# Designing a nanobody against a Gordonia Ltp family lipoprotein

The target is an Ltp family lipoprotein from Gordonia.

Target sequence: MTATGSSQVFEQSPTTGTPGAESLATWEQTSAVAKAKEYLSIMAFSRAGLIDQLEYEGFSTADATYAVTEVEAQGAVDWNEQAAQKARDYRSMTAFSRQGLSEQLEYEGITSTQATYGVDHA

Starting nanobody, numbered sequentially along the chain: EVQLVESGGGLVQPGRSLTLSCAASGFTINDAIMGWYRQAPGKQRELVAAISSLSIKYADSVKGRFTISRDNAKNSIYLQMNSLRPEDTALYYCAAQIFFPRDRLYWGQGTQVTVSS

Backbone model:
């Protein structure tokens, strides 16, 4: 009985599905998002500063960037308010003119619009 | 290399006092916002007290009981904790927010404070 040679094909391919499969966050991506939210509850950051802080924690640049982007998408950060708190942090260290404080915020990578908001609400 | 080393934690009875110390190296503490944070099991890390060159801030839950101080000569900060309560039980972290060359928050390893009758 040699006619039954083709029992080896299992064509269970998840690739036949649509691209609508939900994005699966890795362990590192999930941890980075949680850490980003924790840091935002502790102190103010610029976007670039938060990525840098996550890298300091040992996350790759890719995972740190993913985390901050996800926090933005969730509406879990207000960069204008972050700039305002950052401005208050600077003012706790030394005196600044309005222009000097705005320039300092922009030097940290805060946008011109965010820096104006931050100085006005410091 | 930035390092923060906490000490002074321990087990104490309610109503007693404890002093935490944090020795800093790799930077001058007067150029940073220095702080104490705490984390109880199952809770988020929260600010206890912070000190900068121009200001001091306390969490409402510790005002009048805790005092943060700084000794620039020893490059150290302290937390005097009086009238300790069981809810002060937590892992206490020293932290430094250093602005230059890059704004970054550094942490010590933490020191445990347990207030139990």
């Amino acid at each position: 009985m040699t006619a039954t040679g083709s029992s080896q094909v299992f064509e269970q391919s998840p690739t036949t599905g649509t691209p609508g499969a939900e994005s699966l966050a890795t362990w590192e991506q999930t941890s980075a998002v949680a850490k980003a939210k924790e840091y935002l509850s502790i102190m103010a950051f610029s976007r670039a500063g938060l990525i840098d802080q996550l890298e300091y924690e040992g996350f790759s640049t890719a995972d740190a960037t993913y985390a901050v982007t996800e926090v933005e998408a969730q509406g879990a950060v207000d960069w204008n308010e972050q700039a305002a708190q950052k401005a208050r942090d600077y003012r706790s260290m030394t005196a600044f003119s309005r222009q000097g404080l705005s320039e300092q915020l922009e030097y940290e990578g805060i946008t011109s619009t965010q820096a104006t908001y931050g100085v006005d609400h410091a | 290399e930035v390092q923060l080393v906490e000490s002074g934690g321990g087990l104490v009875q309610p109503g007693r006092s404890l002093t935490l110390s944090c020795a800093a190296s790799g930077f001058t503490i007067n150029d940073a916002i220095m702080g104490w944070y705490r984390q109880a099991p199952g809770k988020q890390r929260e600010l206890v007290a912070a000190i900068s060159s121009l200001s001091i801030k306390y969490a409402d839950s510790v005002k009048g009981r805790f005092t943060i101080s700084r000794d620039n000569a020893k490059n150290s900060i302290y937390l005097q904790m009086n009238s300790l309560r069981p809810e002060d039980t937590a892992l206490y972290y020293c932290a430094a927010q250093i602005f230059f060359p890059r704004d970054r928050l550094y942490w010590g390893q933490g020191t445990q404070v347990t207030v139990s009758s």

All structures and binding effects described here are computed predictions rather than experimental measurements.

## CDR2 and CDR3 against the target's helices

Ser53Pro, in CDR2, leaves the binder's predicted hold on the target tighter than at the start. Serine hydrogen-bonds to the backbone of target Met93, whereas proline rests against that residue, and binder Ser55 gains contact with target Ser92. Nonpolar packing and a stiffer loop may outweigh the lost bond. This becomes the working design.

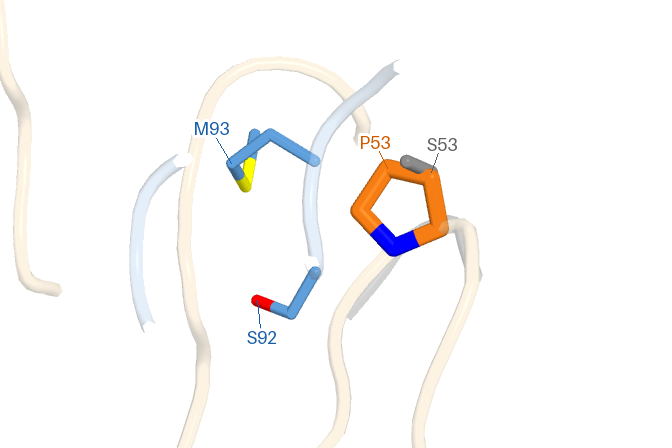
Ser53Pro, with the old side chain gray, the new one orange, and target Ser92 and Met93 blue. These views use one predicted model apiece and draw its polar contacts as dashes; the discussion ignores those that don't recur across predictions.

Arg104Asn, in CDR3, is a predicted loss for binding. Arginine lies against target Tyr56, while asparagine only grazes target Gln53, probably because it is too short to cover the aromatic ring. Arg104 stays.

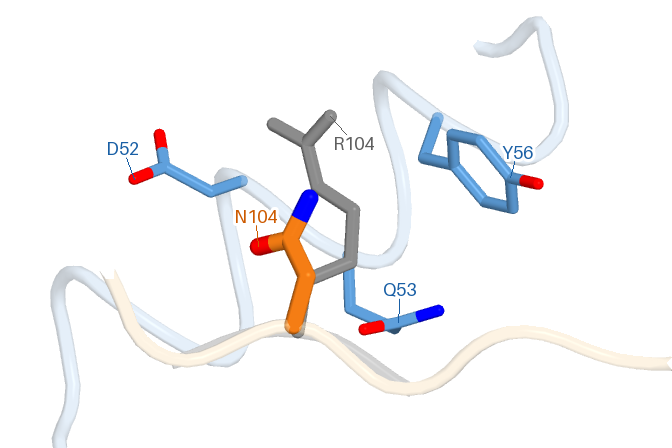
Arg104Asn with target Asp52, Gln53 and Tyr56.

Compared with the working design, Gln97Arg/Phe100Tyr in CDR3 is predicted to bind more strongly. Arg97 keeps glutamine's contact with target Met43 and adds a hydrogen bond to the target's Ala44 backbone and a salt bridge to its Asp89, despite the positive Lys86 nearby. Tyr100 loses phenylalanine's contact with target Tyr107. The two contributions cannot be separated, and both replacements are carried forward.

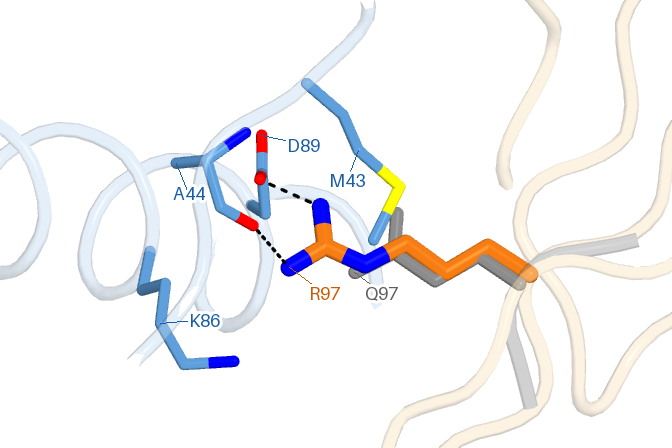
Gln97Arg with target Met43, Ala44, Lys86 and Asp89.

The modelled interaction suffers greatly with Leu54Val/Tyr106Trp. In CDR2, Leu54 covers target Ser92, Met93 and Thr94 and forms a backbone-to-backbone hydrogen bond with Ser92. Valine keeps only the packing against Ser92, and binder Ser52 and Arg97 each lose a hydrogen bond. In CDR3, Trp106 meets target Tyr56 as tyrosine does. The contacts cast suspicion on valine without isolating it, and neither replacement is kept.

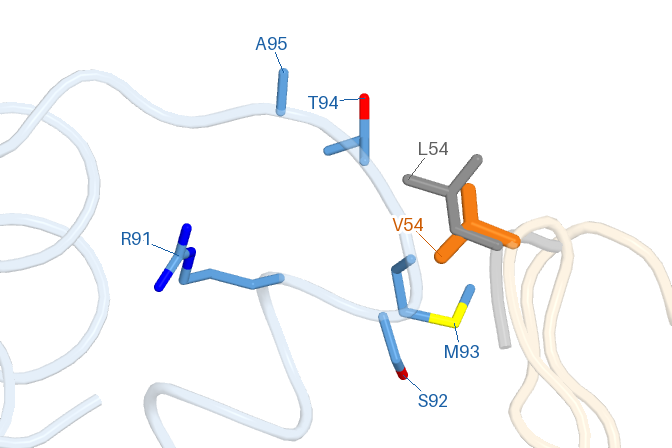
Leu54Val with target residues Arg91 to Ala95.

## CDR1 and CDR2 around target Met93

Calculations indicate that Asn30Ser, in CDR1, is roughly neutral toward complex formation. Either side chain merely brushes target Met93, so there appears to be little to gain or lose. The working design keeps Asn30.

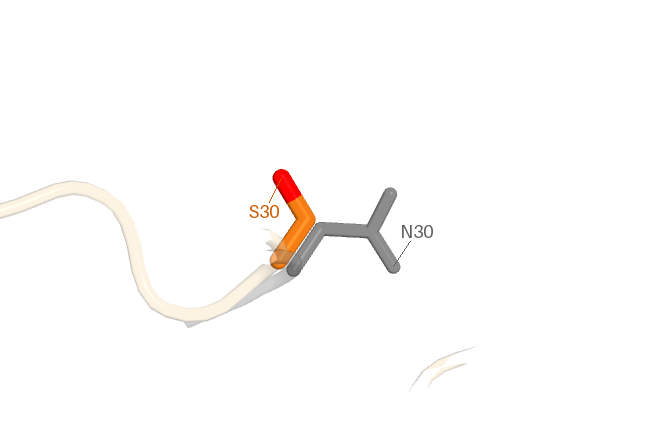
Asn30Ser, with no target residue close enough to draw.

Ser52Leu/Tyr106Met leaves the predicted hold far looser. Binder Ser52 hydrogen-bonds to both the backbone and side chain of target Ser92. Leucine, bulkier and without a hydroxyl, finds no lasting contact, and binder Leu54 loses its grip on Ser92 as well. Met106 still touches target Tyr56. Disruption of CDR2 is a plausible cause, although methionine may contribute, and the pair is dropped.

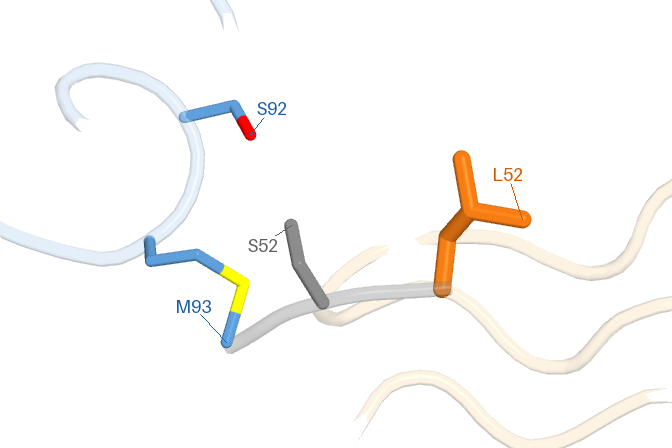
Ser52Leu with target Ser92 and Met93.

The reversion Pro53Ser is a loss for predicted binding. The hydrogen bond to the backbone of target Met93 returns, but proline's packing disappears, as does the contact between binder Ser55 and target Ser92. This agrees with the first design, and Pro53 stays.

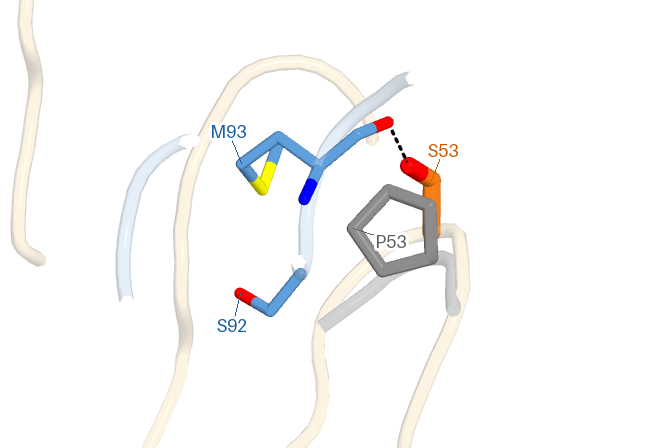
Pro53Ser with target Ser92 and Met93.

## The patches around target Tyr39 and Ser92

Against the working design, Leu105Val in CDR3 gives stronger computed binding. Valine preserves leucine's packing with target Tyr39 and Met43 and its backbone hydrogen bond to target Gln53, while adding packing with the target's Phe45 and Gln53. Binder Tyr37 and Trp107 now reach Met43, and binder Arg97 shifts its packing from Met43 and Asp89 to Phe45. The smaller side chain may let this largely hydrophobic patch close more snugly. Val105 joins the working design.

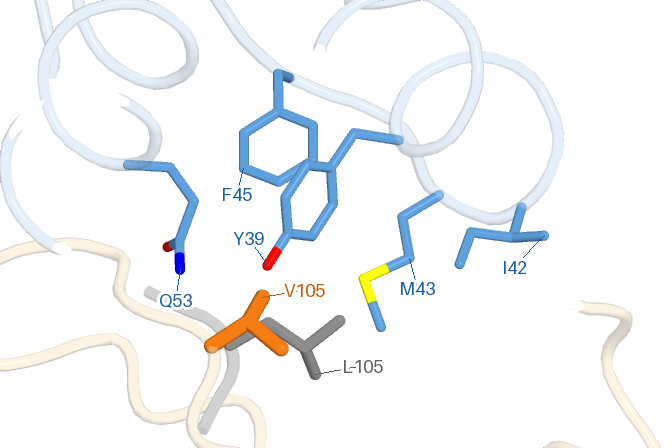
Leu105Val with target Tyr39, Ile42, Met43, Phe45 and Gln53.

The predicted interaction suffers severely with Leu54Gly/Val105Leu. Glycine retains the backbone bond to target Ser92 but has no side chain to cover Ser92, Met93 and Thr94. Leu105 gives up valine's packing with target Phe45 and Gln53. Losses at both patches probably add together, and neither replacement is adopted.

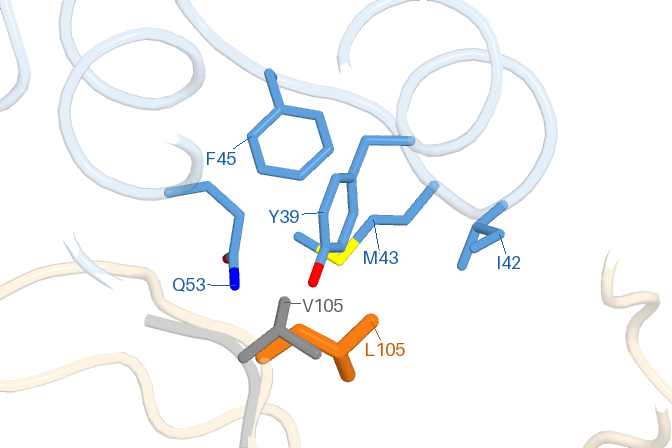
Val105Leu with target Tyr39, Ile42, Met43, Phe45 and Gln53.

## The rim of the interface

Calculations suggest that Ser55Asp, in CDR2, makes little difference to complex formation. Both residues sit against target Ser92, and the added charge finds no salt-bridge partner. Ser55 remains.

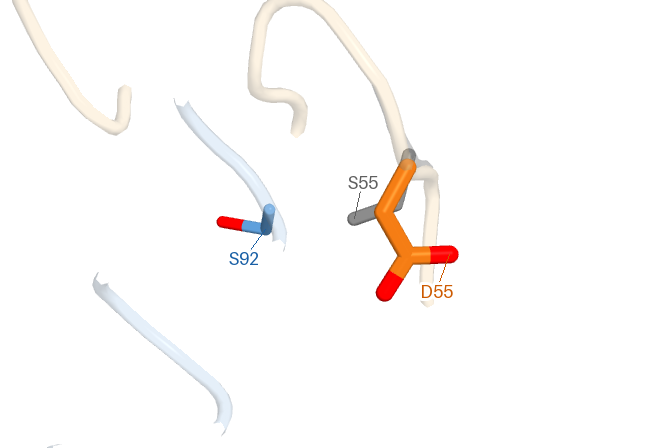
Ser55Asp with target Ser92.

Pro101Asn, in CDR3, loosens the expected hold. Proline only skims target Tyr107 and asparagine makes no stable contact, yet binder Arg97 loses its salt bridge to target Asp89. Proline may act indirectly by restraining the loop's shape, and it is retained.

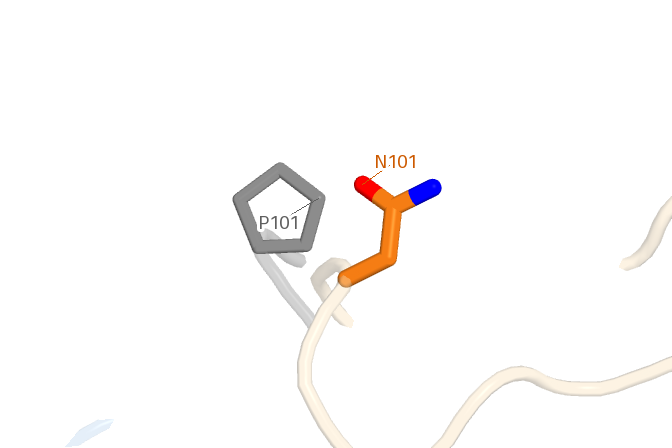
Pro101Asn, with no target residue near enough to show.

Asp31Leu/Ala32Val, in CDR1, is a computed loss for binding. Both positions lie at the fringe of target Met93 before and after, so the contacts do not explain the result. The pair is set aside.

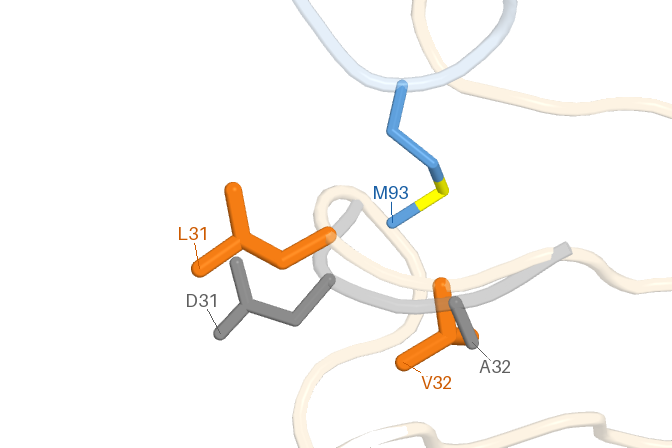
Asp31Leu/Ala32Val with target Met93.

Relative to the working design, Arg102His in CDR3 is predicted to be about equivalent. Arginine's salt bridge to target Asp52 vanishes, and histidine supplies nothing in its place. The bridge may be worth little, as often happens when water competes for the charges. Arg102 stays.

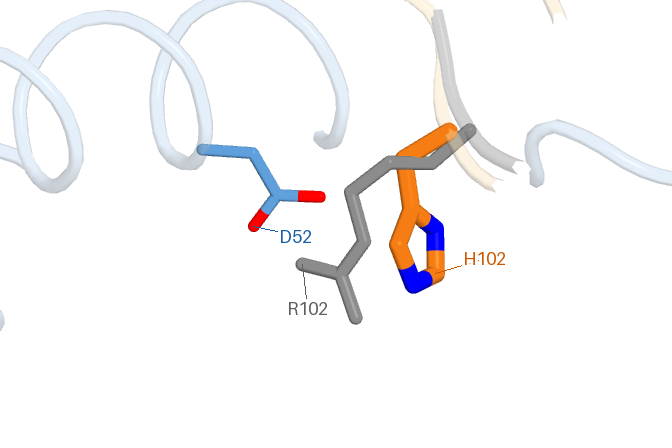
Arg102His with target Asp52.

## The surface from target Asp89 to Ala95

The modelled interaction is essentially unaffected by Ile33Gln in CDR1. Isoleucine's packing against target Asp89 and Met93 gives way to a hydrogen bond with Asp89, while binder Ser52 loses its bond to the backbone of target Ser92. Gains and losses seem to balance, and Ile33 is kept.

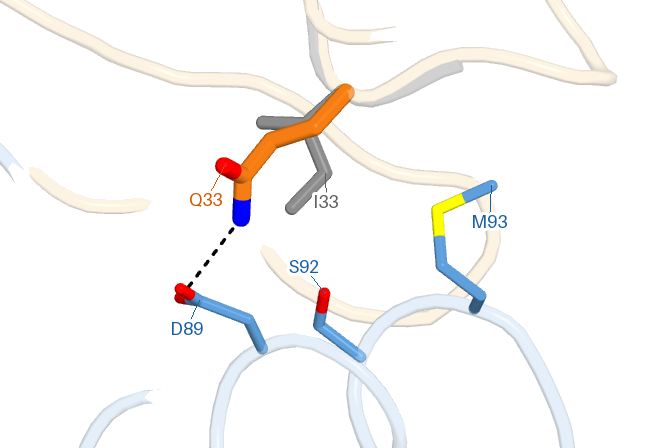
Ile33Gln with target Asp89, Ser92 and Met93.

Calculations indicate that Ser52Asp/Val105Leu strongly disfavors complex formation. Aspartate loses all of serine's contacts with target Ser92, perhaps because a carboxylate cannot donate a hydrogen bond as a hydroxyl can. Binder Pro53 also parts from target Met93. Leu105 touches target Ile42 but gives up packing with Phe45 and Gln53. Both replacements may share the cost, and neither is kept.

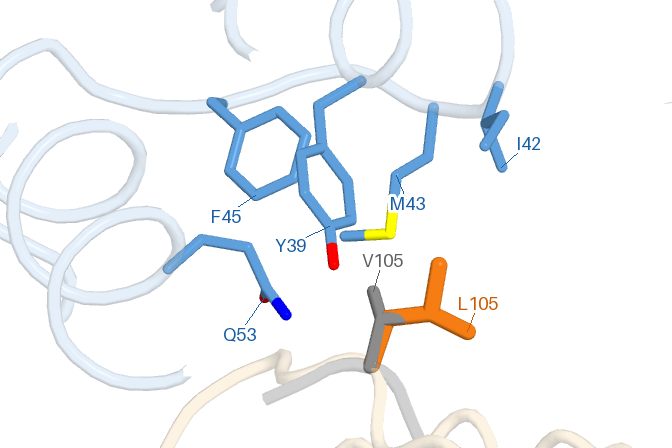
Val105Leu with target Tyr39, Ile42, Met43, Phe45 and Gln53.

Arg97Lys, in CDR3, leaves the modelled hold looser. Lysine keeps the bond to the target's Ala44 backbone and the salt bridge to its Asp89, but no longer lies against its Phe45. Arginine's broad, flat guanidinium group probably offers packing as well as charge. Arg97 remains.

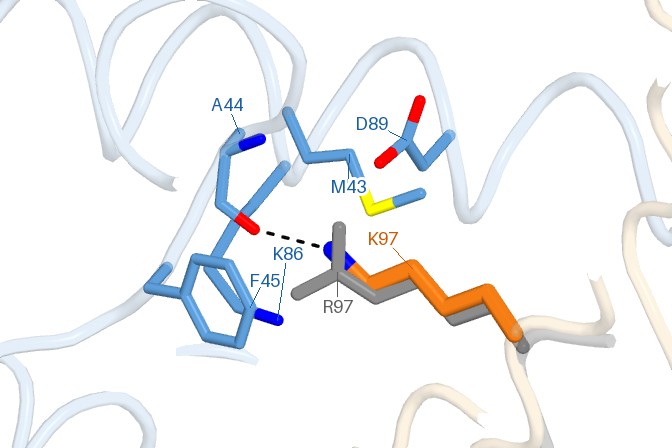
Arg97Lys with target Met43, Ala44, Phe45, Lys86 and Asp89.

Leu54Gln, in CDR2, is approximately binding-neutral in the predictions. Glutamine loses contact with target Thr94 but preserves the backbone bond to Ser92 and the packing against Ser92 and Met93. A polar side chain of similar reach apparently serves as well as leucine, which stays in the working design.

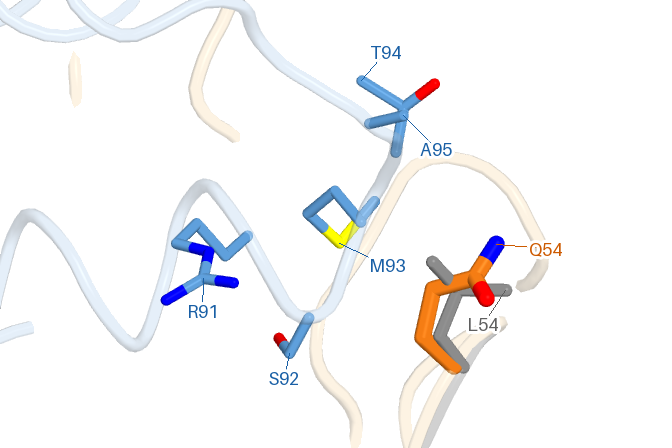
Leu54Gln with target residues Arg91 to Ala95.

Compared with the working design, Leu54Arg/Val105Leu has weaker predicted binding. Arg54 keeps leucine's contacts, reaches target Ala95 and hydrogen-bonds to the backbones of target Arg91 and Thr94. Leu105 again loses packing with target Phe45 and Gln53, and binder Arg45 loses a salt bridge to target Glu38. Arginine's own effect is uncertain, since the return to Leu105 could account for the decline. The pair is not adopted.

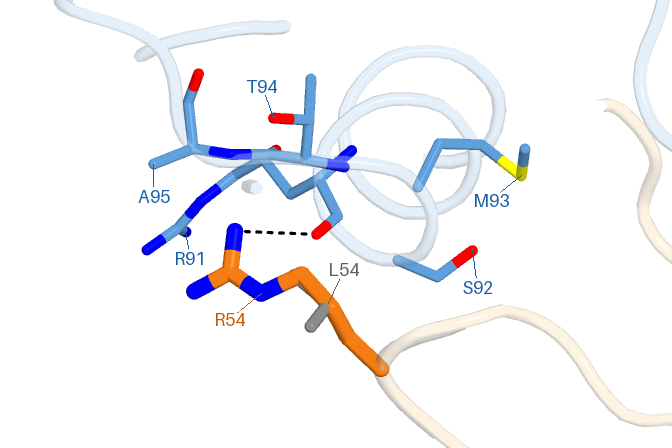
Leu54Arg with target residues Arg91 to Ala95.

## The whole interface

The best design overall is Ser53Pro/Gln97Arg/Phe100Tyr/Leu105Val. It is predicted to bind far better than the starting nanobody, and its interface is modelled with confidence.

Final sequence: EVQLVESGGGLVQPGRSLTLSCAASGFTINDAIMGWYRQAPGKQRELVAAISPLSIKYADSVKGRFTISRDNAKNSIYLQMNSLRPEDTALYYCAARIFYPRDRVYWGQGTQVTVSS

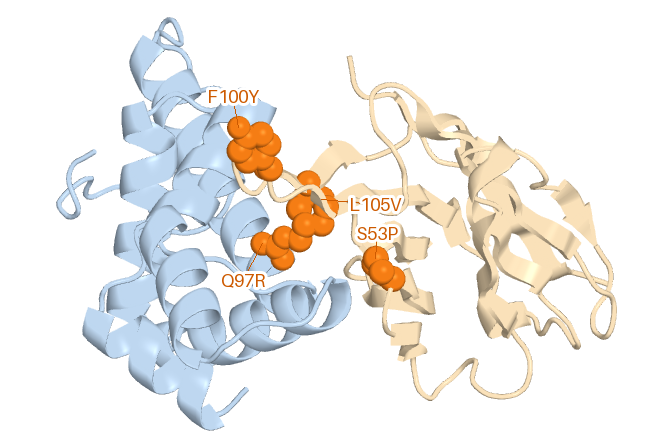
The final complex, with the target pale blue, the binder pale orange and side chains that differ from the start as orange spheres.

At the target's Tyr39, Met43 and Phe45 patch, the predictions favor compact valine over leucine at binder position 105, flanked by framework Tyr37 and Trp107. They prefer arginine to lysine at 97, where it both pairs with target Asp89 and touches Phe45. Along target Ser92 and Met93, they favor proline at 53 and, judging partly from paired replacements, a small hydroxyl side chain at 52 and one with the reach of leucine or glutamine at 54. In CDR3, they also favor keeping Pro101 and the long Arg104 that meets target Tyr56.

The predictions argue against asparagine at binder positions 101 and 104, against the hydrophobic pair Leu31/Val32 and, with less certainty about individual causes, against leucine or aspartate at 52 and valine or glycine at 54. Positions 30, 33, 55 and 102 tolerate the replacements tried, without a predicted gain.